# Substitutions in a nanobody against a Myxococcota thioesterase superfamily protein

The starting design was a 122-residue nanobody modelled against strands, loops and a helix of a thioesterase superfamily protein from Myxococcota. All structures and outcomes here were computed rather than measured, and real binding may differ.

Target sequence: MSTPLPPLDGHLFGPGQPCFGCGPDHPYGFHLTFAREGDEIVTRFTPGDRYQGPPGIMHGGLVSTLADEVAAWALIGLLGKFGFTASFDAKLHKAVRIGVPLEGRSVITRDARRIVDVAVRIVQDGADAFTGSFRFVVLDQGGAERMLGGPIPDAWKRFCR

Starting design: EVQLVESGGGLVQPGGSLRLSCAASGFTFSDNYMSWVRQAPGKGLEWIGEISGGGGTDYNPSLKSLVTISRDNSKNTLYLQMNSLRAEDTATYYCTALVIEFFPYLNVEEYWGQGTTVTVSS

Predicted complex (target, then binder):
């Protein structure tokens, strides 16, 4: 007998989630939500006009921000852990068009407990627009509090282990 | 630079106990995660457990009744206590360190020692 899984969205981190990528009430953010498909995390998004760089094209830095969020949610959705982005490599294969649906997918490529590597693909119109490799550092509560310079919110604690 | 040197390996009879040491240098020992990993002959790597800078431990569930990880920050030394040893515990035992730097940038490096061999045999 299966129990429905809770939604993979920013509400998991409590009210007032400030993230540009997944914050449900962020005034300017992407408001991303996610689904687990096997060993992958998936999001779907249609870039709005507010995210333009060149006319009609999503700003490359914002494409990378979207990819980083998809990558981070691989840890949250598959491992139940929050990771800090340490580094990433990115290739922008083609322009991401405003107003056209895209799909972001991530998969964990290495889990060494405190270092987790994630591969991300963003696809639009059936072709890769972005590929990237992200490295995350996973900290326990004490480590996370040291990184942030203070206590972490209660809703976050279960992800800092 | 960073060095991890394991010691304390050798021959031990089944049911015996052994304590391995790992001398660490070249980084701030007290701030970092340390781990033990082993590799039996002809097998893959098997994670034993880790200890945080503050002393919190986490273990491979299949080994947690047999092992204890501790550290002495005044000696920059990591320890692995093993009890009730069996022939299947014969392996090379590695000390690892995860060195995390926050300045000037977040940087993470994983270091491994050369290993020390434990043989459990009558």
């Amino acid at each position: 007998m299966s129990t429905p899984l809770p939604p993979l969205d920013g509400h998991l981190f409590g009210p007032g989630q400030p993230c540009f990528g997944c914050g449900p009430d962020h005034p300017y953010g992407f408001h991303l939500t996610f689904a687990r498909e096997g060993d992958e995390i998936v999001t779907r998004f249609t870039p709005g006009d507010r995210y333009q760089g060149p006319p009609g094209i999503m700003h490359g830095g914002l494409v990378s921000t979207l990819a980083d969020e998809v990558a981070a949610w691989a840890l949250i959705g598959l491992l139940g852990k929050f990771g800090f982005t340490a580094s990433f490599d990115a290739k922008l294969h083609k322009a991401v068009r405003i107003g056209v649906p895209l799909e972001g997918r991530s998969v964990i490529t290495r889990d060494a407990r405190r270092i987790v590597d994630v591969a991300v693909r963003i696809v639009q119109d059936g072709a890769d627009a972005f590929t990237g490799s992200f490295r995350f550092v996973v900290l326990d509560q004490g480590g996370a509090e040291r990184m942030l310079g203070g206590p972490i919110p209660d809703a976050w604690k279960r992800f800092c282990r | 630079e960073v060095q991890l040197v394991e010691s304390g390996g050798g021959l031990v009879q089944p049911g015996g106990s052994l304590r391995l040491s790992c001398a660490a240098s070249g980084f701030t020992f007290s701030d970092n995660y340390m781990s033990w990993v082993r590799q039996a002959p002809g097998k893959g790597l098997e994670w034993i457990g880790e200890i945080s800078g503050g002393g919190g431990t986490d273990y491979n569930p299949s080994l947690k009744s047999l092992v204890t990880i501790s550290r002495d920050n005044s000696k920059n030394t990591l320890y692995l206590q093993m009890n009730s040893l069996r022939a299947e515990d014969t392996a090379t035992y590695y000390c690892t360190a995860l060195v995390i730097e926050f300045f000037p940038y977040l940087n993470v490096e994983e270091y491994w020692g050369q290993g020390t061999t434990v043989t459990v045999s009558s």

Numbering is sequential along each chain, not by an antibody scheme. The binder's Tyr33, in CDR1, lay against target Arg114, Leu139 and Asp140, hydrogen bonding to the aspartate's side chain and backbone. In CDR2, Glu50 formed salt bridges with target Arg113 and Arg114, while Asp58 paired with target Arg113, which framework Trp47 also touched.

In CDR3, Leu98, Ile100, Phe102, Leu106 and Val108 covered a largely hydrophobic surface around target Ile115, Val137 and Met147. The binder's Glu110 paired with target Arg110.

## 1. S52W

S52W was predicted to be damaging relative to the starting design, the initial baseline. Ser52 in CDR2 had only grazed target Asp140, and the mutant could not be placed reliably. An indole may have been too bulky there.

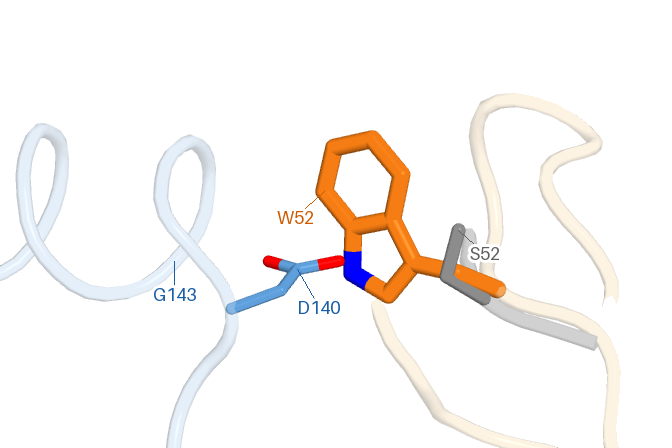
S52W near target Asp140 and Gly143, with the old side chain gray, the new one orange and target residues blue. These views use one predicted model apiece and draw its polar contacts as dashes; the discussion ignores those that don't recur across predictions.

## 2. Y33E/I100L

Predicted affinity fell sharply with Y33E/I100L, and no dependable pose emerged. Glutamate replaced the Tyr33 ring with a negative charge that target Asp140 might repel. Ile100, which had rested on target Val137, also changed, so the cause was not isolated.

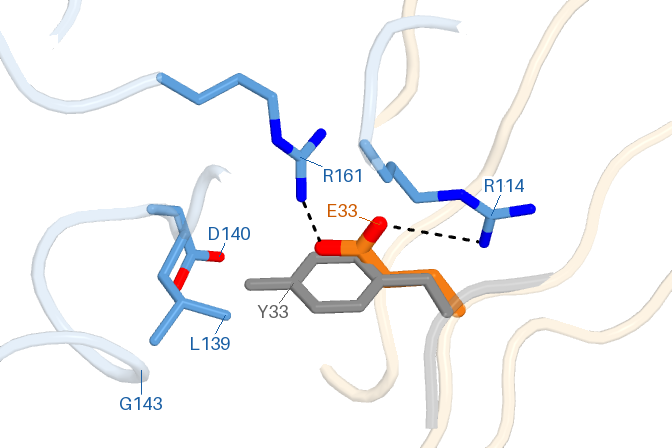
Y33E with target Arg114, Leu139 and Asp140.

## 3. D31Y/N32H/E101D/F103P

The calculation disfavored D31Y/N32H/E101D/F103P and left its placement uncertain. Asp31 had brushed target Arg146 and the other three residues had no stable partners, so contacts explained little. Proline restricts the backbone and may have distorted CDR3.

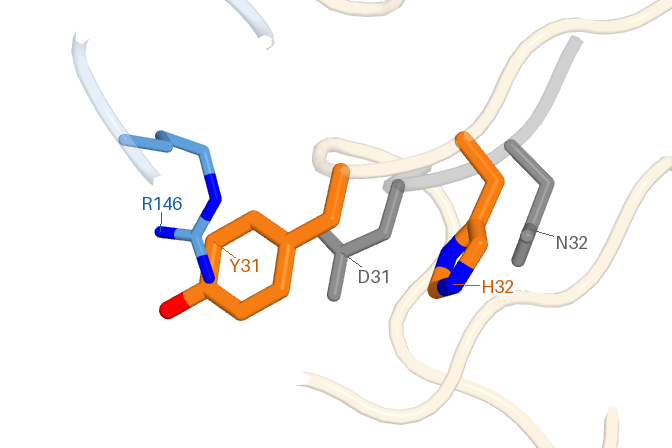
D31Y and N32H near target Arg146.

## 4. D58W/F102L

D58W/F102L was predicted to be tolerated but offered no gain, and the baseline stayed. Trp58 packed against target Arg113 in place of a salt bridge, Leu102 preserved the contact with target Met147, and Glu50 gained packing on target Arg114. Aromatic rings pair well with arginine, which may have offset the lost charge.

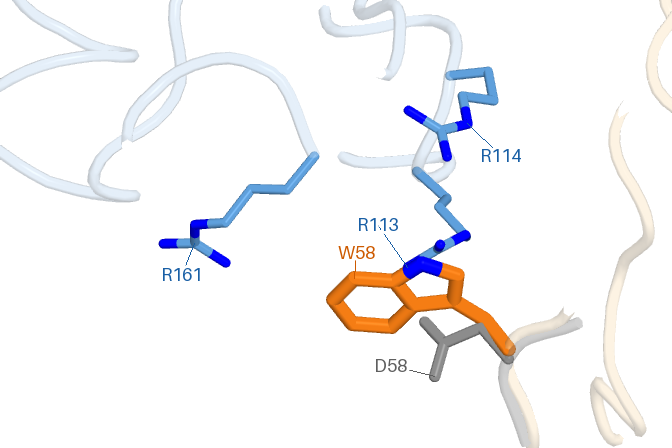
D58W beside target Arg113 and Arg114.

## 5. Y33K/L106F

Y33K/L106F was computed to be strongly unfavorable and gave no trustworthy pose. Lysine removed the ring that had met target Arg114, and might repel that arginine. Phenylalanine may also have crowded the space Leu106 had filled among target Ala86, Val137 and Met147.

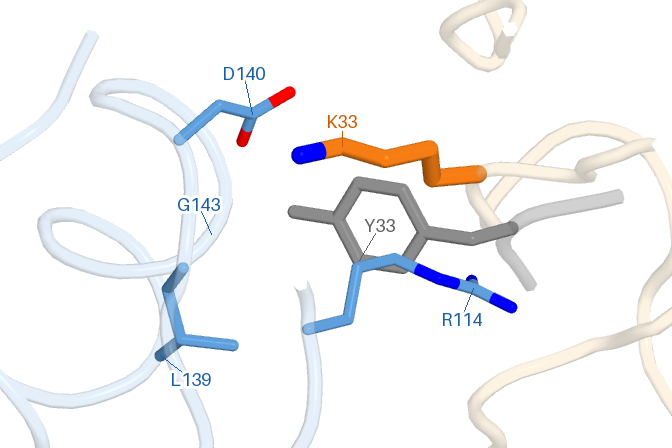
Y33K among target Arg114, Leu139 and Asp140.

## 6. F29D/L98I

Predicted affinity rose with F29D/L98I, which became the baseline. Position 29 had no lasting target contact before or after, and Ile98 touched target Arg114 and Ile115 as leucine had. Elsewhere, Leu106 gained packing on target Phe84. The binder's loops may have settled differently, but neither substitution could be credited alone.

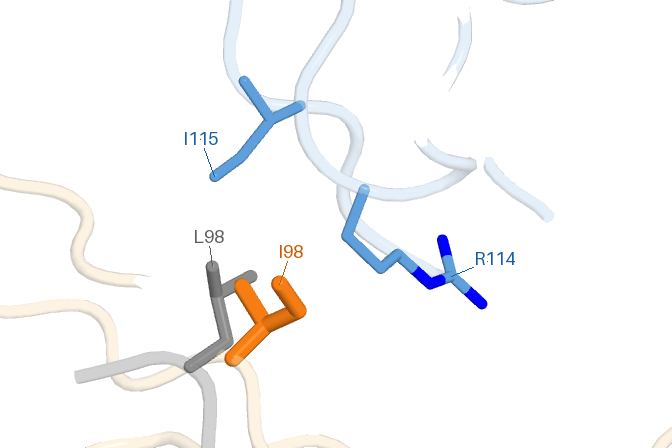
L98I against target Arg114 and Ile115.

## 7. Y33N/I98M

Y33N/I98M was predicted to be severely damaging, and its binding mode was unresolved. Both original side chains had leaned on target Arg114. A short amide and a flexible methionine probably supported that arginine less well.

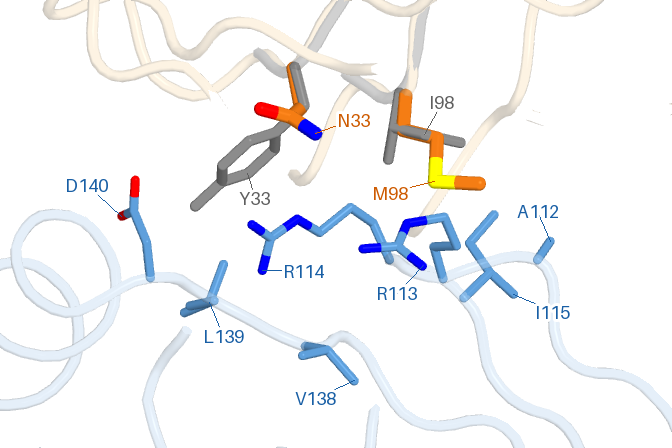
Y33N and I98M, overlaid on the earlier design's pose, with target Arg114, Ile115 and Asp140.

## 8. Y33Q/E109Q

Y33Q/E109Q was disfavored by the calculation. Gln33 still touched target Arg114 and hydrogen bonded to the backbone of target Ala112, but gave up target Leu139 and Asp140. Glu50 switched its salt bridge from target Arg114 to Arg113, and Leu106 left target Ala86. Position 109 had no stable partner in either form, making the missing ring the likelier cause.

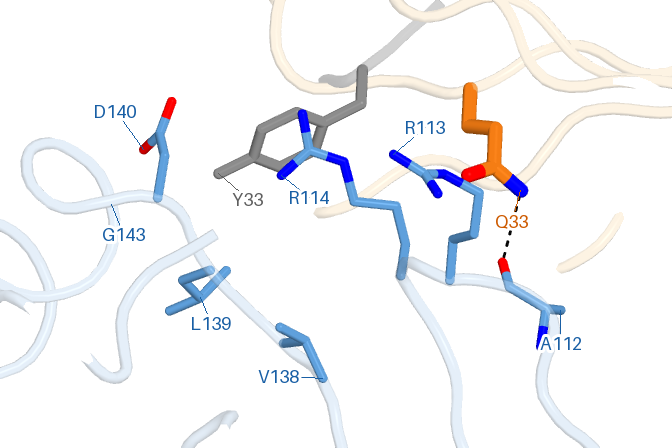
Y33Q with target Ala112, Arg114, Leu139 and Asp140.

## 9. E50Y

E50Y lowered predicted affinity. Tyr50 lay against target Arg113 and hydrogen bonded to target Arg114, replacing a salt bridge to the latter. Tyr33 also lost its packing and backbone hydrogen bond with target Asp140, and Leu106 left target Ala86. A compact carboxylate appeared to suit these arginines better than a bulky neutral ring.

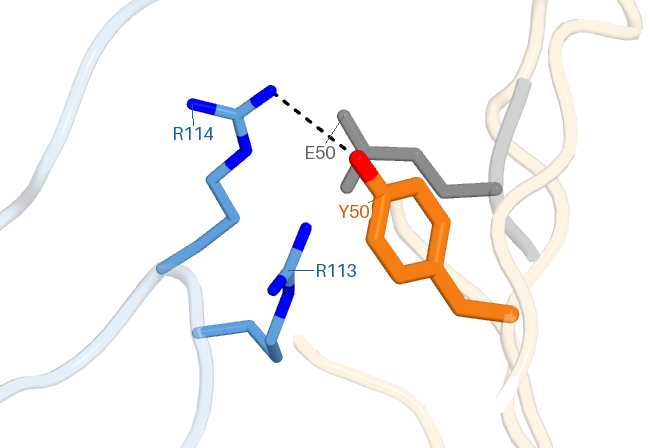
E50Y beside target Arg113 and Arg114.

## 10. D31Y

D31Y was predicted to be advantageous and was carried forward. In the baseline, Asp31 had formed a salt bridge with target Arg146. Tyr31 kept packing on that arginine, covered target Gly143, and hydrogen bonded to the glycine's backbone and to target Asp140. Ser52 gained a bond to the same aspartate.

Glycine leaves the helix surface open, which probably let the ring approach closely. The same substitution had appeared in mutant 3, where its companions or the earlier background presumably masked the benefit.

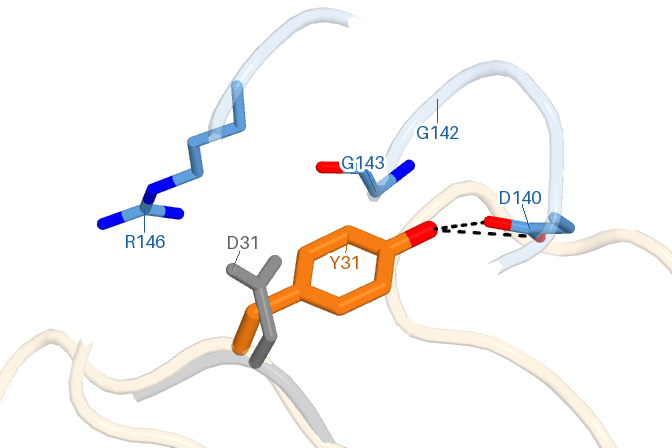
D31Y with target Asp140, Gly143 and Arg146.

## 11. S30T

S30T was computed to be neutral and was not retained. Neither serine nor threonine engaged the target consistently, so the extra methyl group apparently had little to act on.

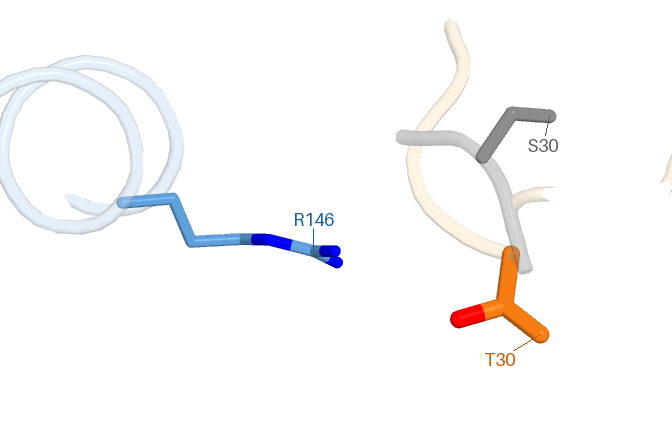
S30T near target Arg146.

## 12. Y31H/I98L

Predicted affinity fell with Y31H/I98L. His31 retained only the packing on target Gly143, losing target Arg146 and the tyrosine's hydrogen bonds, while Ser52 lost its bond to target Asp140. Leu98 kept the partners of isoleucine, suggesting that the shorter ring at position 31 was the main cost.

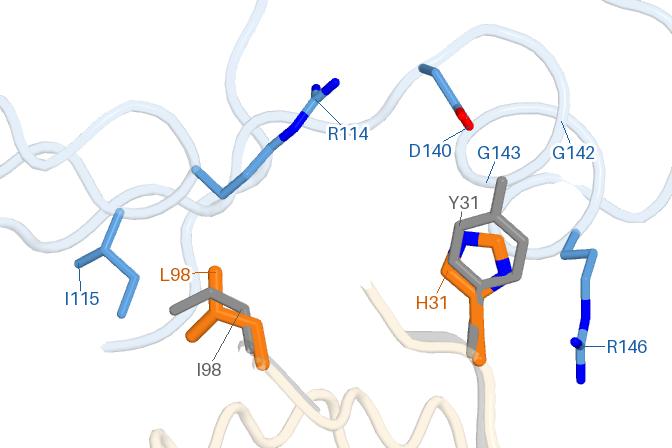
Y31H and I98L with target Arg114, Ile115, Asp140, Gly143 and Arg146.

## 13. Y33F

Y33F was predicted to be tolerated, leaving the baseline unchanged. Phe33 could not hydrogen bond to target Asp140 but still lay against it and target Arg114 and Leu139, while Phe102 gained contact with target Gly143. In this background, the ring seemed to matter more than the hydroxyl.

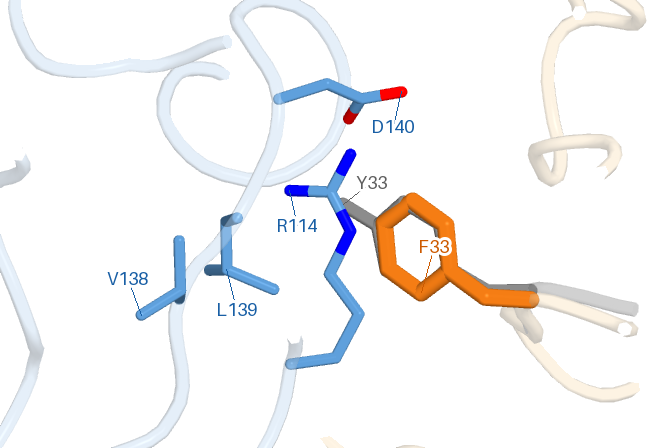
Y33F against target Arg114, Leu139 and Asp140.

## 14. S30T/Y33F/G56T/N107Q

The calculation favored S30T/Y33F/G56T/N107Q, and it became the baseline. Phe33 rested on target Arg114 and Asp140 without hydrogen bonds, while positions 30, 56 and 107 still lacked stable partners. Ile100 reached target Leu139, Phe102 reached target Gly143, and Tyr105 hydrogen bonded to the backbone of target Thr85. Ser52 lost its bond to target Asp140, and Leu106 left target Ala86.

S30T and Y33F had each been neutral alone, so the gain may have come from G56T, N107Q or the combination, perhaps through loop shape.

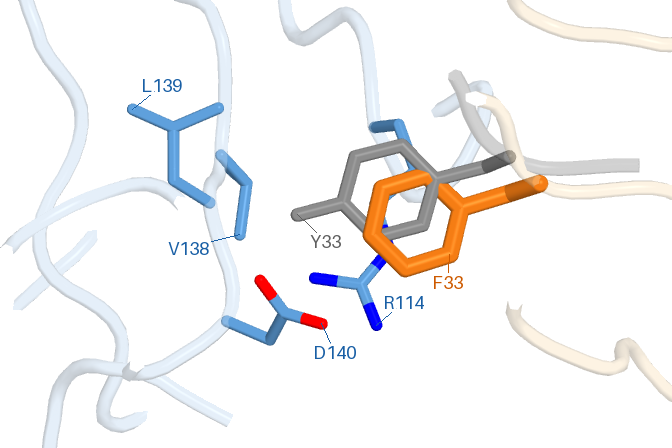
Y33F with target Arg114, Val138, Leu139 and Asp140.

## 15. N32D/F33Y/T56G/I98L

N32D/F33Y/T56G/I98L was computed to be unfavorable. Positions 32 and 56 remained unengaged, and Leu98 kept the same partners. Tyr33 and Ser52 recovered their hydrogen bonds to target Asp140, and Asp29 paired with target Arg146. However, Tyr31 traded target Arg146 for Gly142, Ile100 left target Val137, and Glu110 lost its salt bridge with target Arg110. These losses may have outweighed the gains, though no single substitution could be blamed.

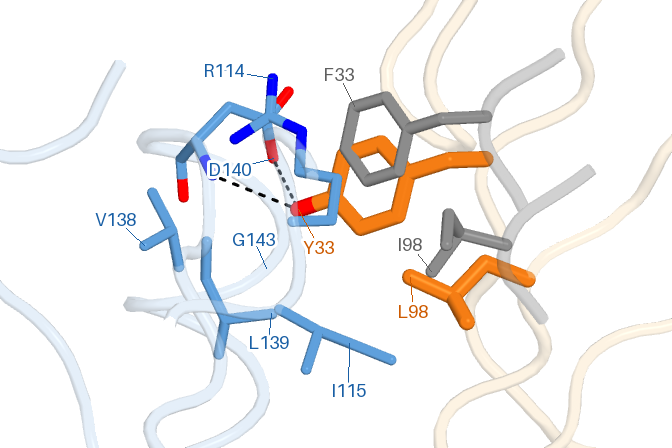
F33Y and I98L near target Arg114, Ile115, Leu139 and Asp140.

## 16. Y31F/F33Y/Y105R/L106I

Y31F/F33Y/Y105R/L106I was predicted to be damaging. Phe31 kept the ring's packing but lost its hydrogen bonds, and Arg105 held neither target Thr85 nor Met147. Ile106 exchanged target Phe84 for Ala86, while Ile100 and Phe102 lost target Leu139 and Gly143, respectively. Renewed bonds from Tyr33 to target Asp140 apparently did not compensate.

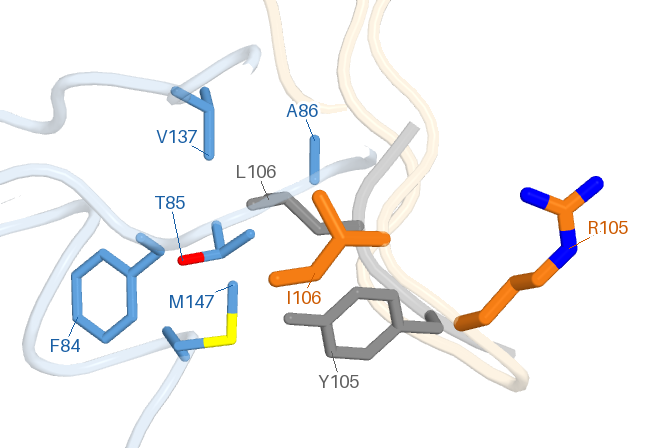
L106I and Y105R with target Phe84, Thr85, Ala86, Val137 and Met147.

## 17. L106I

Predicted affinity fell with L106I alone. Ile106 retained target Phe84, Val137 and Met147 and added target Ala86 and Leu139. Meanwhile, Phe102 lost target Leu139 and Tyr31 gained target Gly142. The contacts gave no clear explanation, although branching nearer the backbone may have strained CDR3.

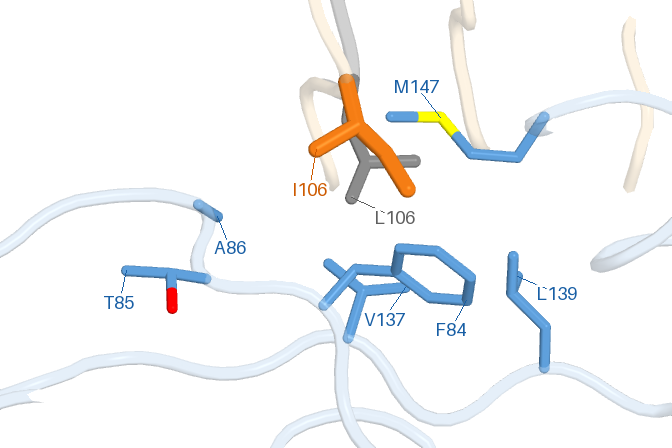
L106I among target Phe84, Ala86, Val137, Leu139 and Met147.

## The final design and what the target favored

Mutant 14 was the best design, with predicted binding far better than at the start. It carried F29D/S30T/D31Y/Y33F/G56T/L98I/N107Q.

Final design: EVQLVESGGGLVQPGGSLRLSCAASGFTDTYNFMSWVRQAPGKGLEWIGEISGGGTTDYNPSLKSLVTISRDNSKNTLYLQMNSLRAEDTATYYCTAIVIEFFPYLQVEEYWGQGTTVTVSS

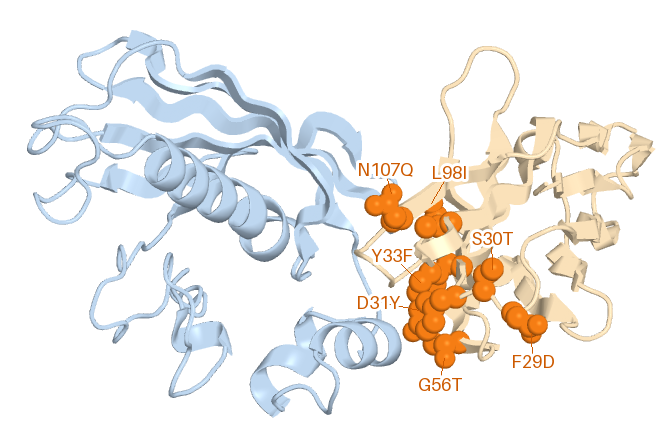
The final complex, with the target pale blue, the binder pale orange and side chains that differ from the start as orange spheres.

The predictions favored two aromatic residues in CDR1. Tyrosine at 31 combined packing on the target helix with hydrogen bonds to target Asp140 and Gly143. At 33, either tyrosine or phenylalanine served against target Arg114 and Asp140. Acidic Glu50, Asp58 and Glu110 matched the target's arginines, although tryptophan at 58 was tolerated alongside F102L.

In CDR3, the favored designs kept hydrophobic side chains at 98, 100, 102, 106 and 108 over the surface around target Ile115, Val137 and Met147, and in the best of them Tyr105 also bonded to the backbone of target Thr85. Isoleucine at 98 accompanied improvement but was never tested alone.

The predictions argued against tyrosine at 50 and isoleucine at 106, even though each made new contacts. They also disfavored every mutant with a charged or amide side chain at 33, albeit always beside a second substitution, so keeping that ring was the better-supported choice.